Designing a minibinder for a Desertihabitans RNA methyltransferase

The target is an RNA methyltransferase from Desertihabitans, possibly just one domain of it.

Target sequence: MEELEDRVRATLAGHEDVREVRMFGYRCFMVGEKLRVGVGGAGGLLVRTGPERYQEALGWPGARPALMKDRPMPGWVDVDAATLGTVEALRRWVGLSLEQ

The starting binder is a helical protein of 87 residues: MKKEFYAAADELETEIEEKLEKKDIENFSEEELRRLLEIAKELKAIYRYIIENIMDDPEDKVIWYQMGVRSLEQFIKKIERLLKKLQ

Computed backbone of the complex, before any changes:
Amino acid sequence: MEELEDRVRATLAGHEDVREVRMFGYRCFMVGEKLRVGVGGAGGLLVRTGPERYQEALGWPGARPALMKDRPMPGWVDVDAATLGTVEALRRWVGLSLEQ
Amino acid sequence: MKKEFYAAADELETEIEEKLEKKDIENFSEEELRRLLEIAKELKAIYRYIIENIMDDPEDKVIWYQMGVRSLEQFIKKIERLLKKLQ
């Protein structure tokens, strides 16, 4: 099975301004000089939702507030790897991050 | 200039990953733990520099601080605890 990092890279292949950077424990994909998604060492996906679509995104399958020491970071969701098995699911999340 | 700081951070993170892949941190010698501590502190300093001087987007600054800097602080504390056990 293809690793999540490679699948995100493939999903972003049509964008010219993609940079990959590491953020301790994450491989992050920046588009337009903004962090859009990050792949964690445990295999989940950190997703930028922005303040306007945060509550909507929390209603999507697999979404939870991205937490730092039990506190949510509004505008960021953590997506369970188990819900990212299809191209459509991954594309939906990556697409949301790019709208921000 | 932006590439220089991100590249420096990438090199330090790579060294951390390679060391941790070789054996469990609980089995590191005092010398290995002290080297790892130096690397982690330098990486944290580079992350703070990037946040304060290079990043433009407020949401990037928040996530980088919360997921990058603070995770490194926890890692540093773990290393320091392990060093104390060897005393």

The site spans strands and loops. It offers nonpolar side chains, including Met23, Phe24, Leu35, Met73 and Trp76, alongside positively charged Arg22, Lys34 and Arg48. All structures and binding changes described here are computed, not measured. Substitutions are always in the binder, and each candidate is built on, and compared with, the best design so far.

1. What does p.Glu59Ile do in helix 3? Prediction: The score is essentially unchanged, and the starting design stays. Glu59 forms a salt bridge with target Arg48. Isoleucine loses that pairing but packs against Arg48 and target Trp76, with a backbone hydrogen bond to the latter, which may compensate.

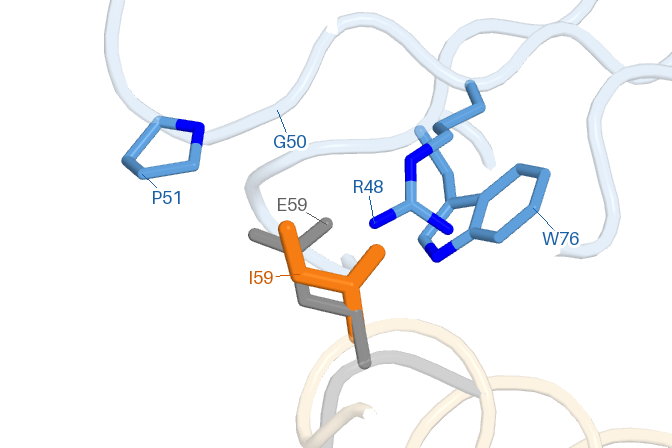
The substitution p.Glu59Ile, old side chain gray and new orange, with target Arg48 and Trp76 in blue. In every panel, a dashed line is a polar contact in that particular model; the text counts only contacts that most of the models share.

2. How does p.Met67Lys fare in helix 3? Prediction: It is superior by the score and is carried forward. Like methionine, lysine lies against target Met23, Tyr26 and Met73. It adds a hydrogen bond to the target's Leu67 backbone and a salt bridge with target Asp78. Its long chain probably preserves the packing while its charged tip reaches polar partners.

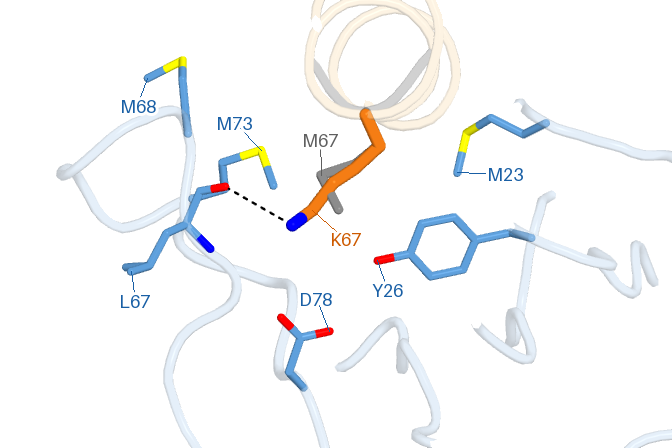
Position 67 in p.Met67Lys, near target Met23, Tyr26, Leu67, Met73 and Asp78.

3. What follows from p.Asp60Tyr + p.Phe75Asn? Prediction: The pair is far inferior by the score. Asp60 bonds to target Arg48 and the Leu35 backbone, while Phe75 rests on target Phe24. Losing either the charge or the aromatic contact could matter, but the candidate cannot be placed reliably on the target.

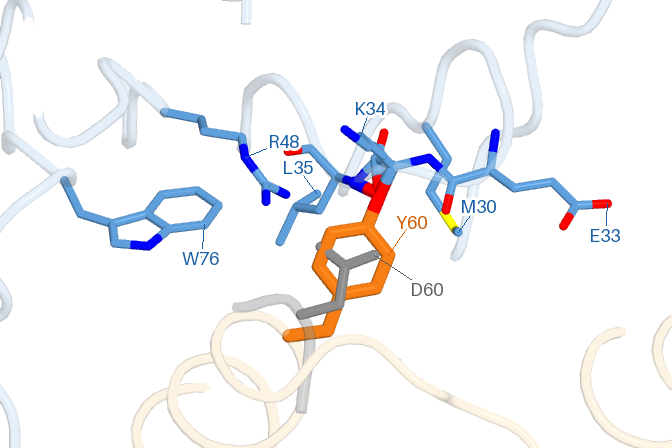
The substitution p.Asp60Tyr, with target Lys34, Leu35 and Arg48.

4. What about p.Asp57Asn + p.Asp60Thr? Prediction: The score hardly moves, and neither is kept. Both salt bridges to target Arg48 disappear. However, Asn57 in the binder's loop still touches target Lys34, and Thr60 keeps the hydrogen bond to target Leu35 while meeting Met30. Small polar side chains appear sufficient here.

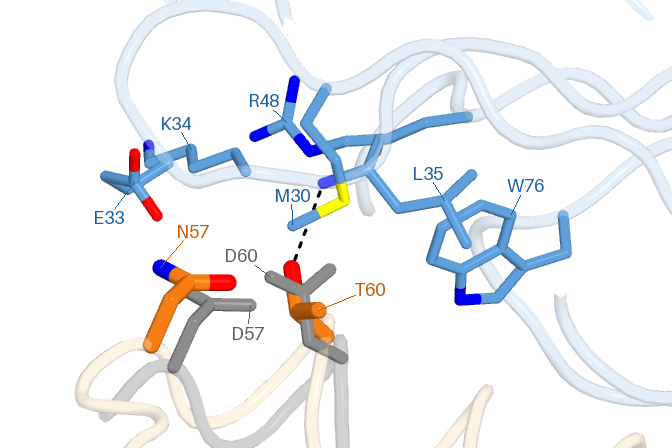
The pair p.Asp57Asn + p.Asp60Thr, beside target Met30, Lys34, Leu35 and Arg48.

5. How does p.Glu13Val + p.Met55Leu compare? Prediction: The pair is predicted to strengthen binding, and both are kept. In helix 1, Val13 retains glutamate's packing on target Arg22 but gives up contacts with Phe24 and Gly25. Leu55 grazes target Met30, where methionine had no lasting contact. Binder Asp10 and Tyr47 gain hydrogen bonds to the Arg22 backbone, as other bonds to that arginine lapse. Neither substitution can be credited alone.

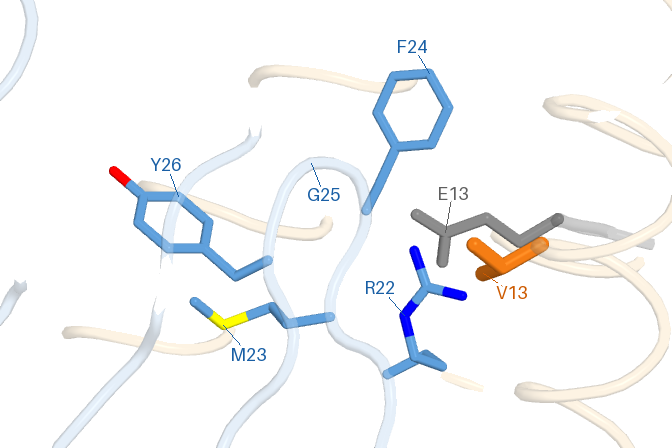
The substitution p.Glu13Val, near target Arg22, Phe24 and Gly25.

6. What happens with p.Lys2Gly + p.Leu55Met + p.Asp57Glu? Prediction: The model expects much weaker binding. Glycine removes Lys2's salt bridge with target Glu33, position 55 reverts, and the acid that pairs with target Lys34 and Arg48 grows longer. No dependable complex emerges to show which matters.

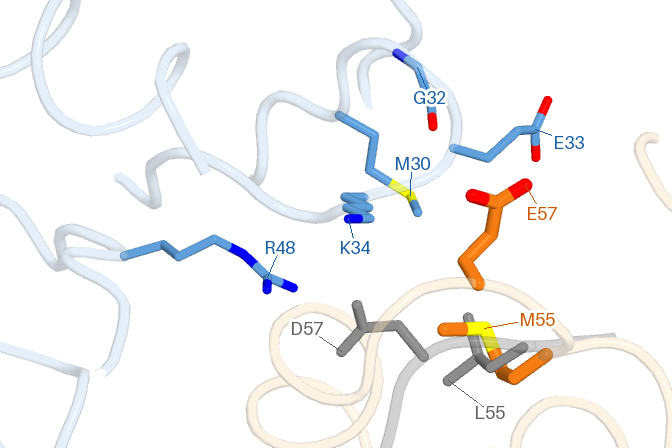
The substitutions p.Leu55Met + p.Asp57Glu on the earlier pose, with target Met30, Lys34 and Arg48.

7. Where does p.Asp60Ala + p.Trp64Tyr + p.Lys67Val lead? Prediction: It falls far behind by the score. Ala60 cannot form aspartate's salt bridge with target Arg48 and loses its hydrogen bond to Leu35. Tyr64 keeps target Met23 but loses Val21 and Leu35. Val67 still packs but no longer bonds to the target's Leu67 backbone. These losses along helix 3 may add up.

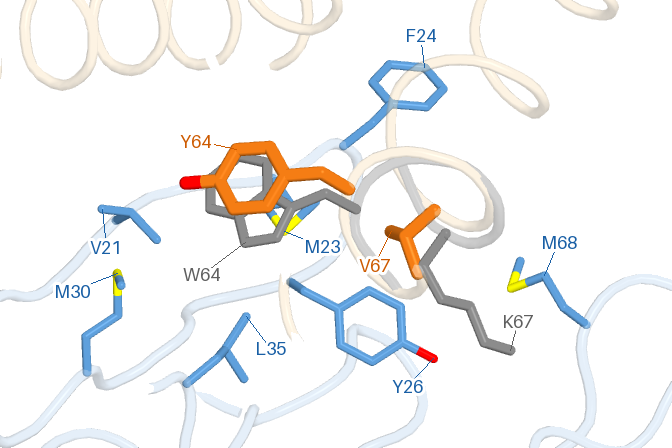
The substitutions p.Trp64Tyr + p.Lys67Val, among target Val21, Met23, Tyr26 and Leu35.

8. And p.Asp57Glu + p.Ser71Asn? Prediction: This candidate is greatly inferior by the score. Both side chains grow, one beside target Lys34 and Arg48, the other against target Phe24. The resulting placement is too uncertain to reveal new contacts.

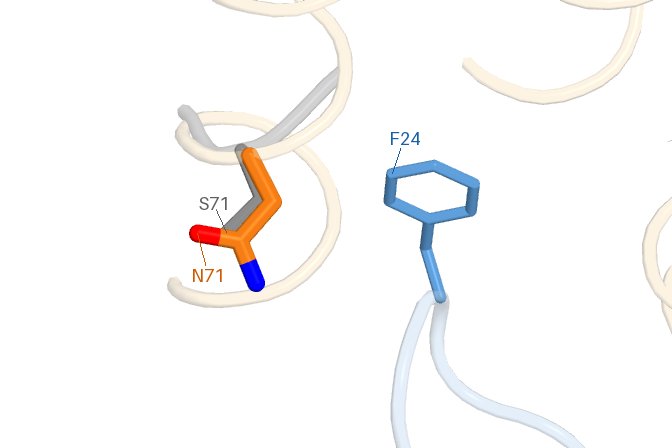
The substitution p.Ser71Asn overlaid on the earlier pose, beside target Phe24.

9. What comes of p.Asp57Glu + p.Glu59Ser? Prediction: Binding is predicted to weaken sharply. The original acids both pair with target Arg48, and Asp57 also with Lys34. Neither replacement holds a steady contact, and the binder shifts. Glu57 keeps its charge, so geometry may matter, though it is never tested alone.

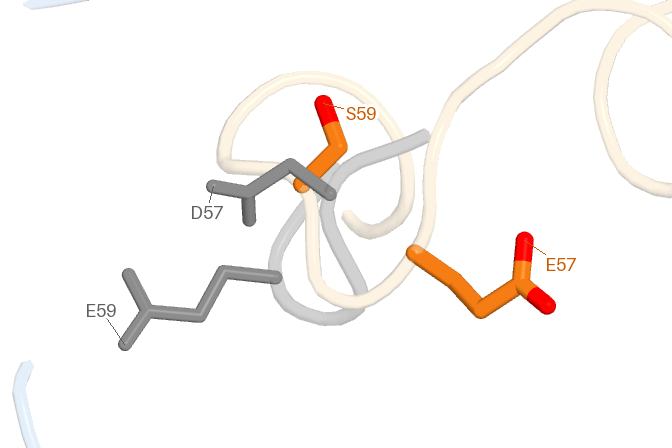
The pair p.Asp57Glu + p.Glu59Ser, with the old binder laid onto the new pose and no target residue close enough to draw.

10. How does p.Glu17Phe + p.Ile63Gly + p.Phe75Gly perform? Prediction: By the score it is far inferior, with no trustworthy arrangement on the target. It removes Glu17's salt bridge with target Arg22, Ile63's packing on target Leu46, Met73 and Trp76, and Phe75's contact with target Phe24. The glycines may also destabilize helix 3.

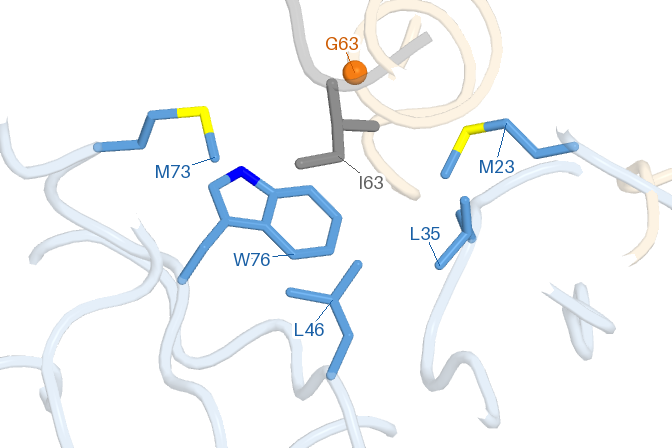
The substitution p.Ile63Gly on the earlier pose, facing target Leu46, Met73 and Trp76.

11. What does p.Ser71Asn do alone? Prediction: It is predicted to weaken binding greatly, which could suffice to explain candidate 8. Asparagine touches target Phe24, as serine does, and even adds a hydrogen bond to its backbone, while binder Asp60 loses contact with target Lys34. The contacts do not explain so large a drop; crowding is one possibility.

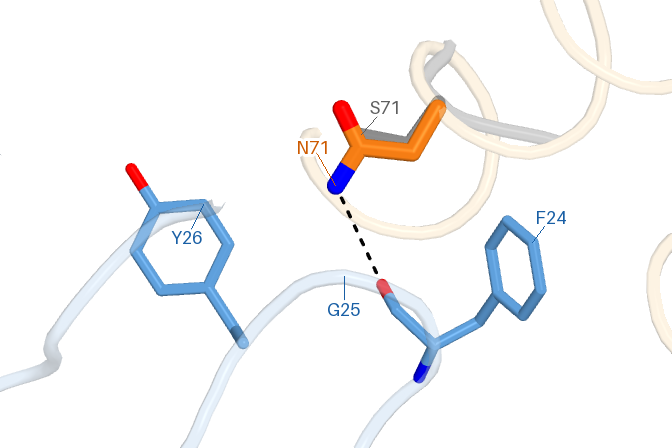
The substitution p.Ser71Asn near target Phe24, Gly25 and Tyr26, with the old binder laid onto the new pose.

12. What is the effect of p.Asp10Pro + p.Lys67Arg? Prediction: The pair is inferior by the score. Pro10 loses aspartate's hydrogen bond to the target's Arg22 backbone and may distort helix 1. Arg67 gains bonds to target Tyr26 and Asp78 but leaves Met23. The proline could be masking whatever arginine contributes.

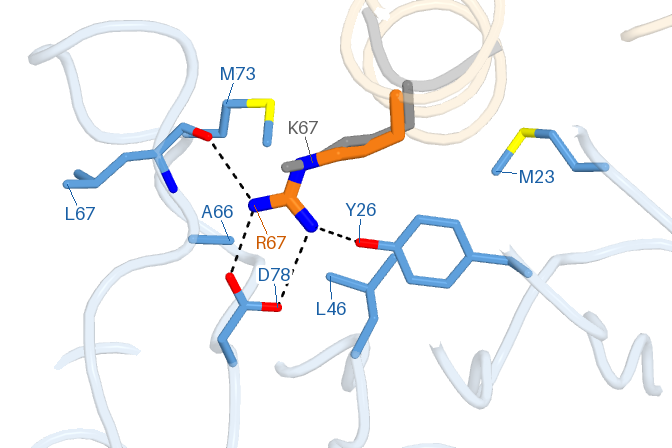
The substitution p.Lys67Arg, with target Met23, Tyr26, Leu67 and Asp78.

13. How about p.Gln66Ile + p.Leu72Glu? Prediction: Modelled binding weakens substantially. Ile66 keeps glutamine's contacts with target Met68 and Met73, whereas Glu72 only brushes target Phe24, which leucine packs against. A charge beside that nonpolar ring is a plausible cause, though it is not isolated.

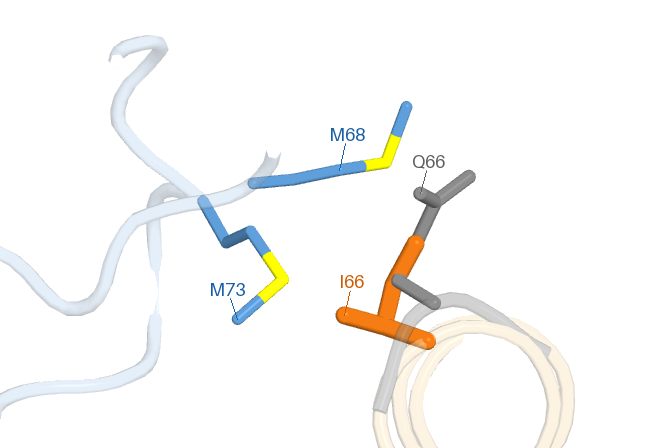
The substitution p.Gln66Ile, next to target Met68 and Met73.

14. What does p.Leu55Val change in the loop? Prediction: It is predicted to weaken binding. The shorter valine loses leucine's light touch on target Met30, and binder Trp64 loses contact with target Leu35. Leucine may help position the neighboring interface.

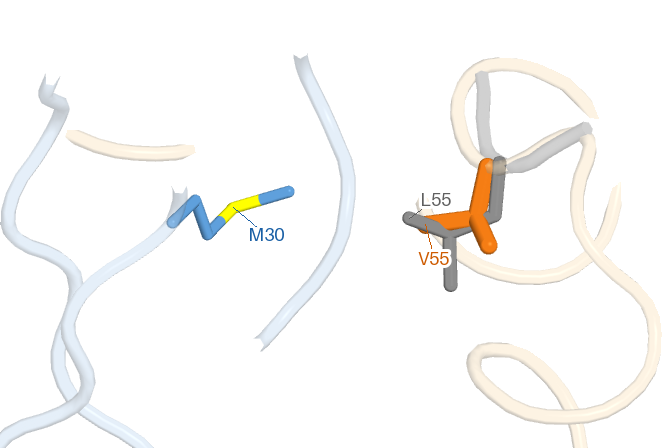
The substitution p.Leu55Val, near target Met30.

15. How does p.Leu55Gln + p.Trp64Leu turn out? Prediction: It is inferior by the score. Gln55 also loses target Met30. Leu64 retains target Met23 and Leu35 and reaches Cys28, but misses tryptophan's contact with Val21. The binder shifts, perhaps because both positions help seat it.

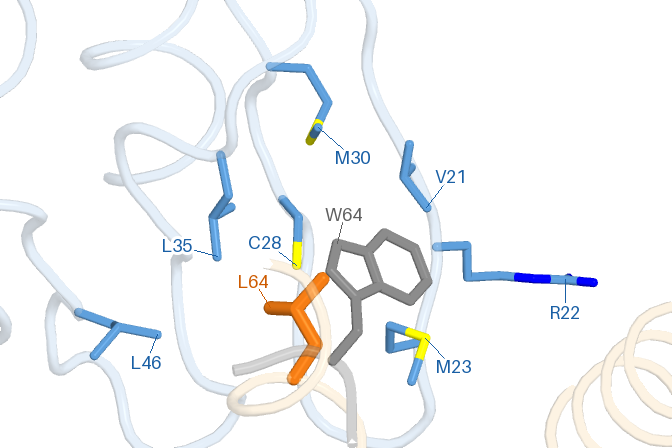
The substitution p.Trp64Leu, among target Val21, Met23, Cys28 and Leu35.

16. What results from p.Trp64Tyr + p.Leu72Val? Prediction: Weaker binding is expected. Val72 keeps leucine's contact with target Phe24, while Tyr64 covers target Met23 and Leu35 but not Val21. Tryptophan's larger ring may span this patch better, although the pair does not separate the effects.

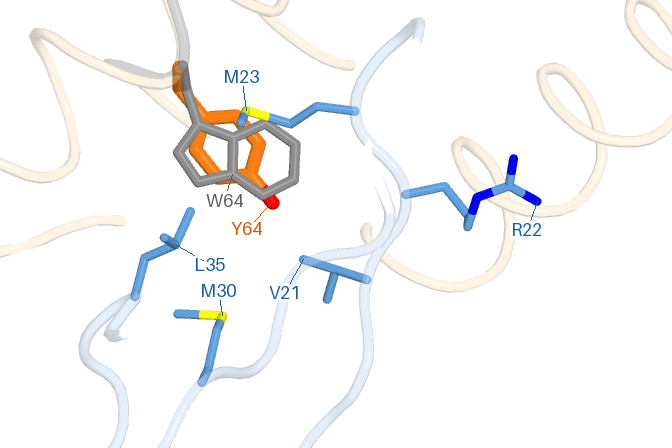
The substitution p.Trp64Tyr, facing target Val21, Met23 and Leu35.

17. What does p.Glu4Ala + p.Gln66Asp + p.Leu72Val do? Prediction: It is superior by the score, and all three are kept. Position 4 has no steady target contact either way. Asp66 still meets target Met68 and Met73, and Val72 still meets Phe24. Elsewhere, binder Thr14, Val62 and Ile63 gain contacts with target Arg22, Met73 and Leu35, respectively, while binder Tyr47 and Lys67 lose hydrogen bonds to the target's backbone. The contacts single out no cause.

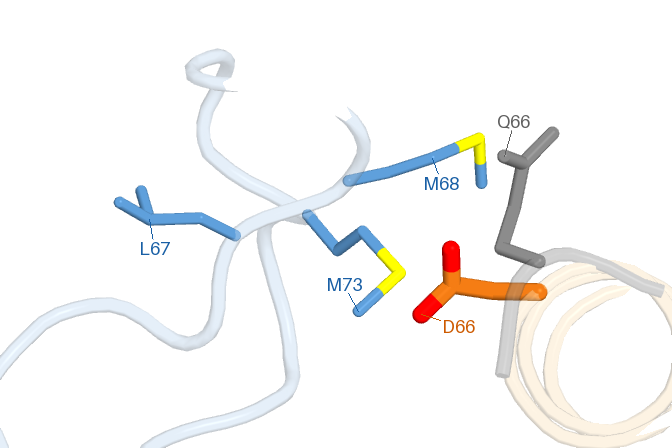
The substitution p.Gln66Asp, with target Leu67, Met68 and Met73.

Candidate 17 is the best overall, far superior to the start by the score, with a confidently predicted interface. It carries p.Glu4Ala + p.Glu13Val + p.Met55Leu + p.Gln66Asp + p.Met67Lys + p.Leu72Val.

Final sequence: MKKAFYAAADELVTEIEEKLEKKDIENFSEEELRRLLEIAKELKAIYRYIIENILDDPEDKVIWYDKGVRSVEQFIKKIERLLKKLQ

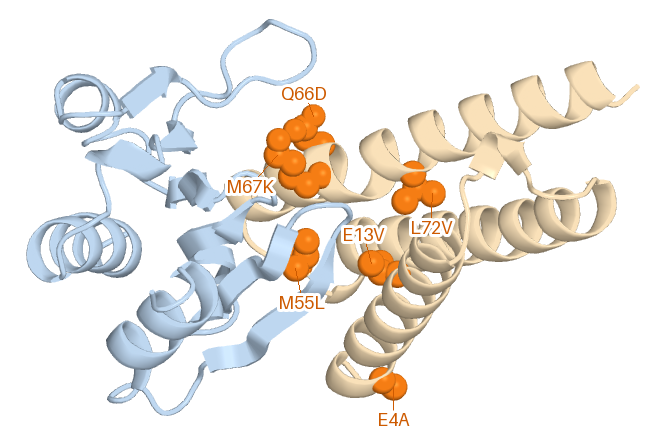
The final complex, target pale blue and binder pale orange, with side chains that differ from the start as orange spheres.

What does this target want from a binder? The predictions favor a nonpolar core on helix 3: Ile63 against target Leu35, Leu46, Met73 and Trp76, and Trp64 across target Val21, Met23 and Leu35. Target Phe24 is best surrounded by nonpolar groups, such as binder Val72 and Phe75. Lysine is favored over methionine at binder position 67, although its final contacts are packing against target Tyr26 and Leu46. Leucine is preferred to valine at position 55.

At the edges, the favored design meets target Arg22 with binder Asp10, Thr14, Glu17 and Tyr47, and the target's Lys34 and Arg48 patch with binder Asp57, Glu59 and Asp60. Some of those salt bridges appear dispensable when other contacts remain.

The clearest substitution to avoid is asparagine in place of Ser71. On evidence from combined substitutions only, the predictions also disfavor glutamate at 57 or 72, smaller side chains at 64, loss of Phe75, and glycine or proline within the contacting helices.